# Designing a minibinder for a YchJ-like protein

The target is a YchJ-like middle NTF2-like domain-containing protein from Bacteroidota, possibly just one domain of it. Its site combines helices, strands and the loops between them.

Target sequence: MTKIKCILEVDMKLCYCHSDKPFESCCEVYLSDSAIPVTAEQLMRSRYTAYAVHDVDYIMQTTHPATRKHYDPRSIKAWAESSIWQKLEVIGTRKGSASDTVGFVEFKAYYFDSVQQPQLHHEYSTFKKVDGTWFFVEGRVL

Starting minibinder, 87 residues: QEEERFERRRRRIQSIIEEHEFDLEEMKQYLKEEGLYSSDGDDDDNIARALTLFLKRFFEKTGLKQSELSFDEMIELTNIFFKFIEQ

A model of the two together, with the target as the first chain:
């Protein structure tokens, strides 16, 4: 990779979560275990990115420990791969700061489903901190 | 309790199936007739096709839009699909 190509690729590869930051300085730090999300929004954005890149292990490990055993990795893989993830809009948050232990994120996700129909998904997701680490608890469709 | 939250989500999906009389046994037969049952040949393409047909039939029968289910509820529906094709 030449110096010119490296510069252009960094500028062109924005994060899948539509934060307008480069991927390598946004969700990639979480997916690669270089950092751990410190807010509920950071976790939510990284989980969306994990769906978009089909990182099943990340989705599993960021699901609340008490319920993680009920999630089948095959199901996560099959559904994530059946969709073409287009856009994420974070509408707002309630709590979920680094000092909170509960957080909520409202977002809209745009994707094409397995039959290529456009879907606009509007969700209010709940997150909880366990031993200093944020985990996904549940989502409610709006 | 987080277990209670999970069970509530699972009950909602099961309730939708029951309320709309989505016939899982009829769906299983349909998938078998489409050649999506091979024990030695299940590759990702066959699984993807089977899931696509399962979801299409589910949403047609229930009249729901996929956007009316949370990401979690979609995963639970897919859990049901996998349990169902393993029978």
């Amino acid at each position: 990779m030449t110096k010119i190509k490296c510069i252009l690729e960094v500028d062109m590869k924005l994060c899948y979560c539509h934060s307008d930051k480069p991927f390598e300085s946004c969700c990639e730090v979480y997916l690669s275990d270089s950092a751990i999300p410190v807010t509920a929004e950071q976790l939510m954005r990284s989980r969306y990115t994990a769906y978009a890149v089909h990182d099943v292990d990340y989705i599993m490990q960021t699901t609340h420990p008490a319920t993680r055993k009920h999630y089948d990795p095959r199901s996560i893989k099959a559904w994530a791969e059946s969709s073409i993830w287009q856009k994420l809009e974070v509408i707002g948050t309630r709590k979920g700061s680094a000092s909170d232990t509960v957080g909520f994120v409202e977002f809209k996700a745009y994707y094409f489903d397995s039959v290529q129909q456009p879907q606009l998904h509007h969700e209010y997701s709940t997150f909880k901190k366990v031993d200093g680490t944020w985990f996904f608890v549940e989502g409610r469709v709006l | 309790q987080e277990e209670e939250r999970f069970e509530r989500r699972r009950r909602r999906i099961q309730s939708i199936i029951e309320e709309h009389e989505f016939d899982l046994e009829e769906m299983k037969q349909y998938l078998k007739e489409e050649g999506l049952y091979s024990s030695d040949g299940d590759d990702d393409d066959n699984i993807a096709r089977a899931l696509t047909l399962f979801l299409k039939r589910f949403f047609e029968k229930t009249g729901l839009k996929q956007s009316e289910l949370s990401f979690d509820e979609m995963i639970e529906l897919t859990n049901i699909f996998f349990k169902f094709i393993e029978q």

All structures and outcomes here come from computer prediction, and none from laboratory measurement. Every change is made to the binder, and each mutant is built from and compared with the incumbent, the best design so far.

## Helix 4, the loop before it and helix 1

Is S to T at position 67, with F to Y at position 82, harmful or helpful?

Prediction: Neither, apparently, so the incumbent stays. Position 67 trades a backbone hydrogen bond to target Q119 for side-by-side contact. The tyrosine lies against target R74, S75 and A78, just as the phenylalanine does.

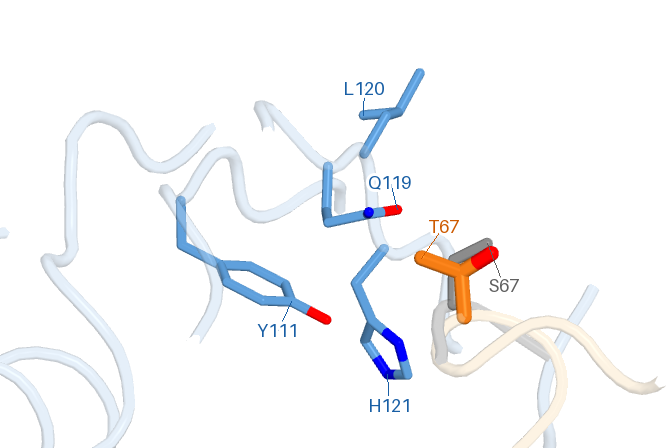
S to T at position 67 near target Q119 and H121, with the old side chain gray, the new one orange and target residues blue. The close-ups each come from a single predicted structure, whose polar contacts are dashed; the text counts only contacts that most of the models share.

With F to Y at position 6 and D to S at position 72, is the mutant a stronger or weaker binder?

Prediction: Stronger, and it becomes the incumbent. The ring at position 6 keeps target H70 but leaves T67. The serine preserves a hydrogen bond to target Y71 and rests against that residue instead of F136. Removing a charge beside aromatic rings may help, though either change could be responsible.

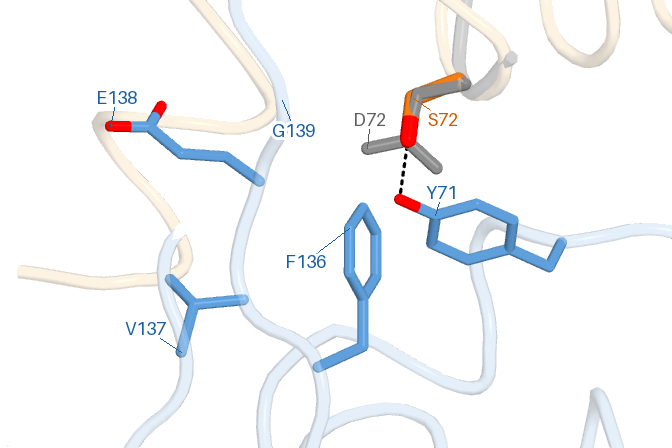
D to S at position 72, with target Y71 and F136.

Do R to Y at position 9, T to V at position 52 and S to T at position 72 make a poorer binder?

Prediction: No, an equivalent one, and the incumbent stands. Position 9 leaves target Y71 to touch E138 and hydrogen-bond to the G139 backbone. Valine cannot keep the hydrogen bond to target S114, while position 72 retains its bond to Y71. Gains and losses may cancel.

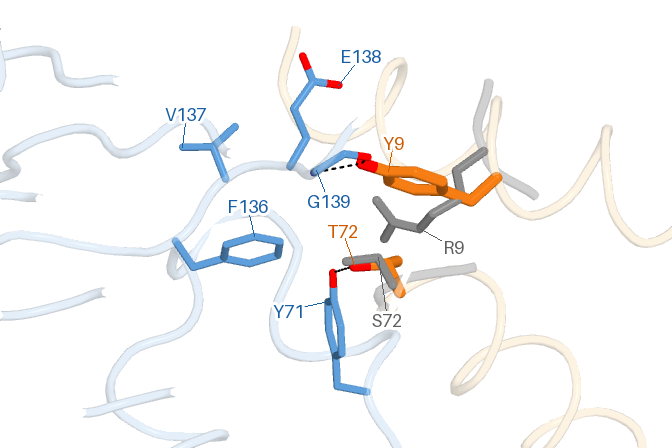
S to T at position 72 and R to Y at position 9, with target Y71, E138 and G139.

Does Y to Q at position 6, with F to T at position 71, improve binding?

Prediction: No, it binds far worse, and the model cannot place the binder reliably. In the incumbent, binder F71 sits among target Y51, W79, W85, A109 and H121. Threonine is probably too small and polar for this largely aromatic pocket, although the ring beside target H70 is removed too.

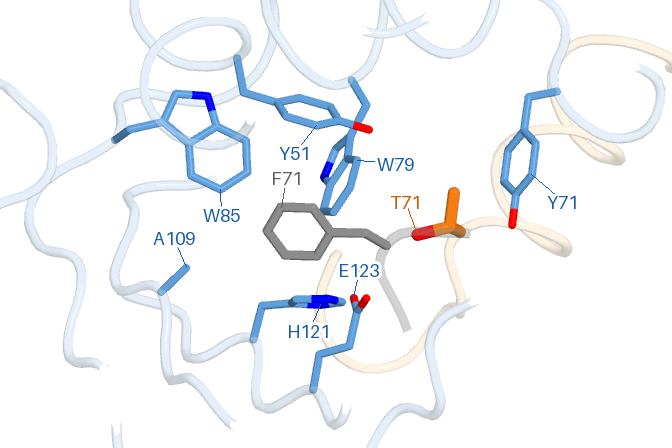
F to T at position 71, with target Y51, W79, W85 and H121.

Do R to I at position 5 and S to T at position 39 raise, lower or preserve binding?

Prediction: They raise it, and both are carried forward. The arginine forms a salt bridge with target E138 but also lies near the positive K128. Isoleucine still touches E138, and plausibly relieves that repulsion. Position 39 has no lasting target contact before or after.

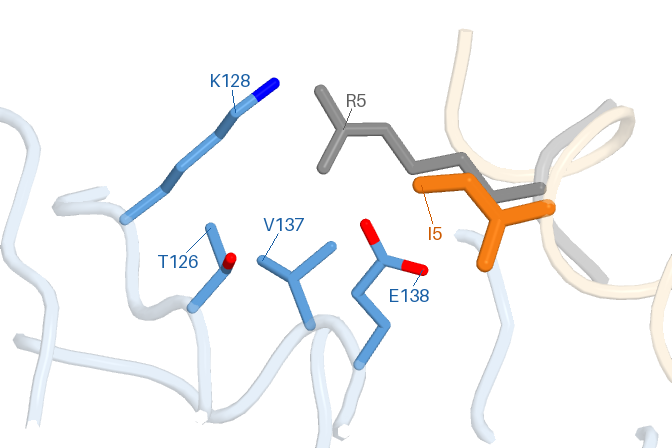
R to I at position 5, with target K128 and E138.

## Helix 3 and the contacts around it

Would I regret ordering A to H at position 48 with R to K at position 49?

Prediction: Not really; binding is about unchanged, and the incumbent stays. Unlike alanine, histidine reaches target A78 and hydrogen-bonds to E81, but binder D44 now sits near that same negative E81. Position 49 remains out of contact.

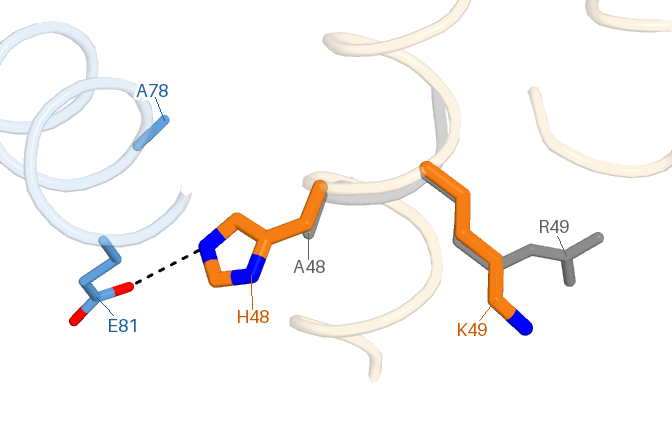
A to H at position 48 and R to K at position 49, with target A78 and E81.

Is I to L at position 5, with L to F at position 69, harmful or helpful?

Prediction: Neither, apparently, and neither change is kept. Leucine meets target E138 as isoleucine does. Position 69 holds target H121 through its backbone, a bond that survives the swap, although binder S67 loses its bond to target Q119.

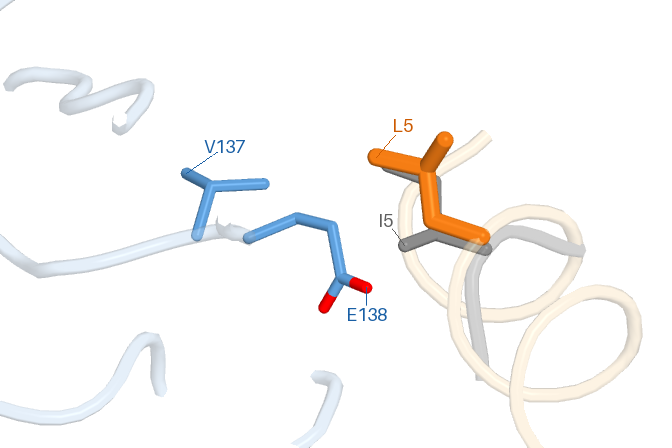
I to L at position 5, with target V137 and E138.

With E to I at position 3 and L to Y at position 69, is the mutant stronger or weaker?

Prediction: Much weaker. The glutamate makes a salt bridge with target K69 and a hydrogen bond to H70, whereas isoleucine only leans on A66. Position 69 keeps its backbone bond, but binder F71 loses touch with target A109. Either change could be costly.

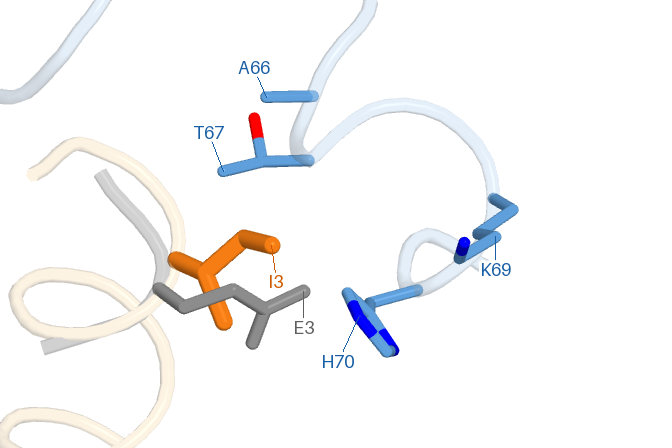
E to I at position 3, with target A66, K69 and H70.

Do T to I at position 78 and F to Y at position 82 make a poorer binder?

Prediction: No, a comparable one, so the incumbent holds. Isoleucine adds target W79 to its contact with S75, and position 82 keeps its neighbors. Salt bridges to target K69 and K77 disappear, perhaps offsetting the extra packing.

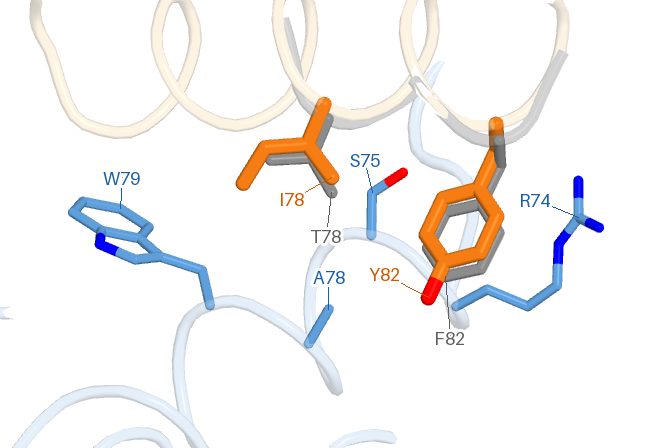
F to Y at position 82 and T to I at position 78, with target R74, S75 and W79.

Does S to P at position 67, with E to D at position 68, improve binding?

Prediction: No, it binds worse. Proline touches target Q119 and L120, but the backbone bonds from position 67 to Q119 and from position 69 to H121 both vanish. Its rigid ring, lacking an amide hydrogen, may distort the loop. Position 68 only grazes target V141 either way.

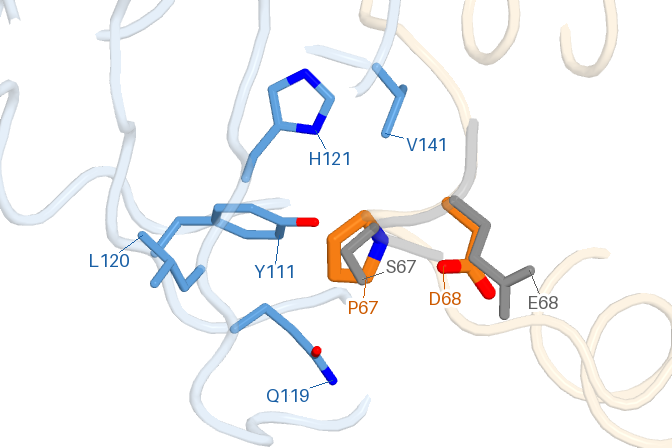
S to P at position 67 and E to D at position 68, with target Q119, H121 and V141.

Do L to I at position 51, T to V at position 52 and K to I at position 56 raise, lower or preserve binding?

Prediction: They raise it, and all three enter the incumbent. Position 51 stays on target A78, position 52 moves from S114 to A78 and S82, and position 56 goes from brushing V115 to resting against it. A more hydrophobic helix face seems to suit these small residues, though no single change can be credited.

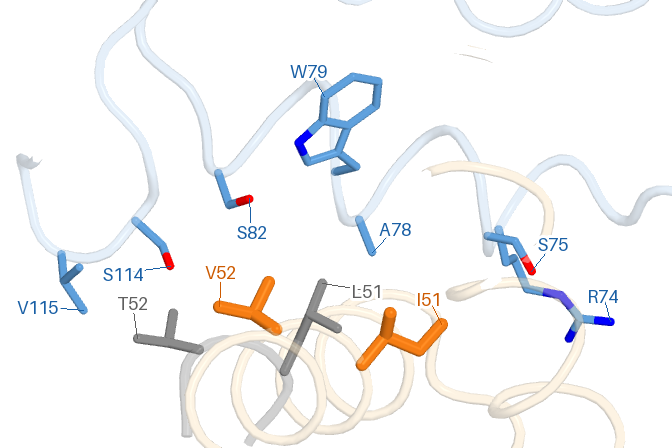
T to V at position 52 and L to I at position 51, with target A78, S82 and S114.

## The loop at positions 66 to 70 and the flanking helices

Would I regret ordering A to H at position 48, Q to L at position 66 and E to Q at position 68?

Prediction: Probably; binding gets much worse. The glutamine at position 66 hydrogen-bonds to target W79 and Y111. Leucine touches D113 and Q119 but has no polar group to replace those bonds. Position 48 trades target A78 for E81, and position 68 stays peripheral.

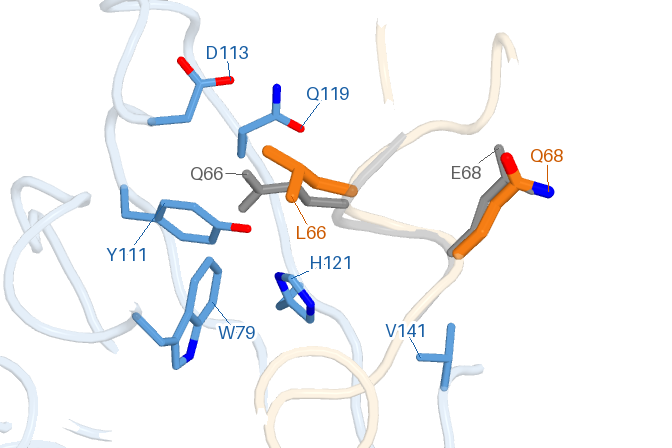
Q to L at position 66 and E to Q at position 68, with target W79, Y111 and Q119.

Is Y to L at position 6, with E to Y at position 73, harmful or helpful?

Prediction: Very harmful, apparently. Leucine keeps the tyrosine's neighbors, target T67, H70 and Y71, and position 73 loses only a faint touch on V141. Binder D44 also parts from target R74, but the contacts do not clearly explain so large a drop.

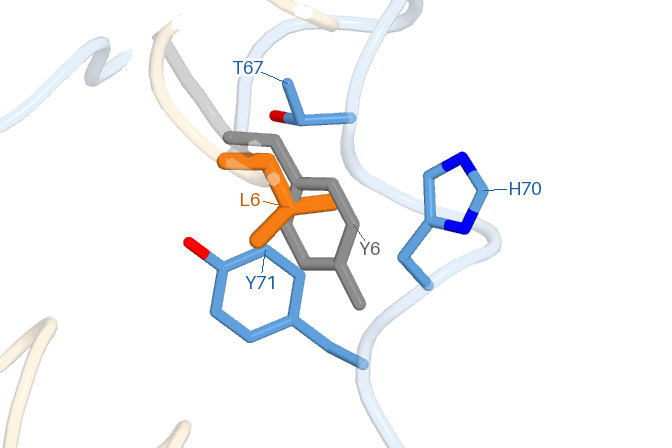
Y to L at position 6, with target T67, H70 and Y71.

With A to H at position 48 and L to F at position 69, is the mutant stronger or weaker?

Prediction: Weaker. Histidine again bonds to target E81, and position 69 still holds H121, but binder V52 loses target A78 and S82. Each change appeared in an earlier neutral mutant, so the bulkier histidine may fit poorly now that helix 3 is altered.

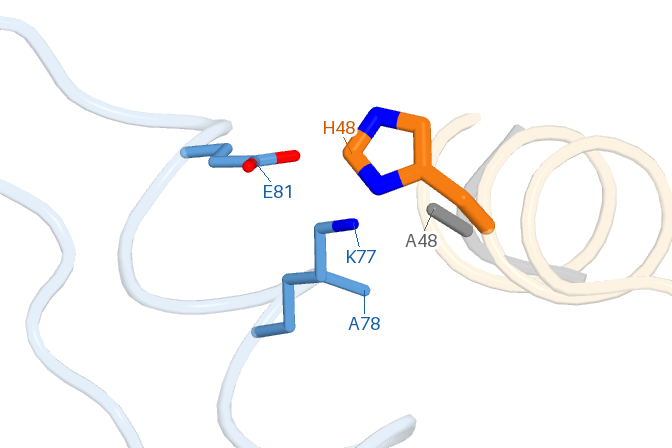
A to H at position 48, with target A78 and E81.

Do R to K at position 49, Q to L at position 66 and E to Q at position 68 make a poorer binder?

Prediction: Yes, a far poorer one. Position 66 again forfeits its bonds to target W79 and Y111, this time with alanine at position 48. Since positions 49 and 68 have little or no target contact, the lost glutamine is the likeliest cause.

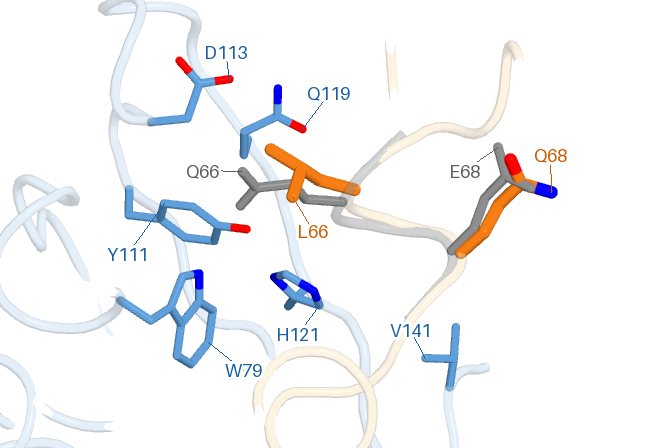
Q to L at position 66 and E to Q at position 68, with target W79, Y111 and V141.

Do I to N at position 51, L to Y at position 69 and S to E at position 70 improve binding?

Prediction: No, binding falls sharply, and no dependable arrangement emerges. In the incumbent, binder S70 lies against target E123 and G139, where glutamate might crowd and repel. Asparagine also puts a polar group where isoleucine meets target A78, and tyrosine at position 69 featured in an earlier large loss.

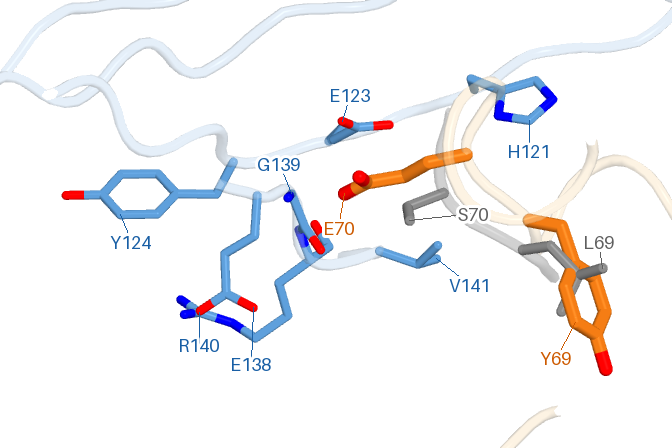
S to E at position 70 and L to Y at position 69, overlaid on the incumbent's pose near target H121, E123 and G139.

Do E to I at position 3, S to V at position 67 and F to Q at position 82 raise, lower or preserve binding?

Prediction: They lower it greatly. Position 3 loses target H70, position 67 exchanges its backbone bond to Q119 for contact with Q119 and H121, and position 82 keeps R74 but loses D72. Neutral mutants also lack that backbone bond, so its loss alone seems insufficient.

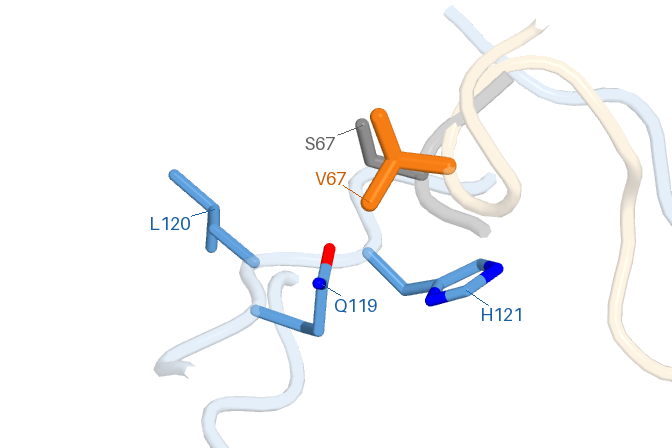
S to V at position 67, with target Q119, L120 and H121.

## What the target wants

The best design carries Y6, S72, I5, T39, I51, V52 and I56. It is predicted to bind far better than the start, with a confidently modelled interface.

Final sequence: QEEEIYERRRRRIQSIIEEHEFDLEEMKQYLKEEGLYSTDGDDDDNIARAIVLFLIRFFEKTGLKQSELSFSEMIELTNIFFKFIEQ

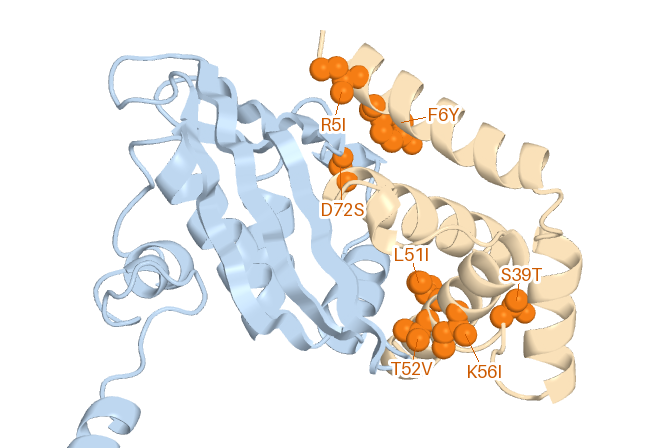
The whole final complex, with the target pale blue, the binder pale orange and side chains that differ from the start as orange spheres.

The predictions favor phenylalanine at binder position 71, filling the pocket around target Y51, W79 and W85. They favor glutamine at 66 to bond with target W79 and Y111, a loop whose backbone can pair with Q119 and H121, and small, uncharged residues at 70 and 72.

On helix 1, they favor glutamate at 3 near target H70, a ring at 6, and isoleucine or leucine at 5 near target K128. On helix 3, they favor branched hydrophobic residues at 51, 52 and 56, with alanine beside them at 48. On helix 4, position 82 accepts phenylalanine or tyrosine.

Changes to avoid include shrinking position 71, removing the polar side chains at 3 or 66, proline or valine at 67, tyrosine at 69 and glutamate at 70. Every mutant combines changes, so these single-position preferences remain inferences.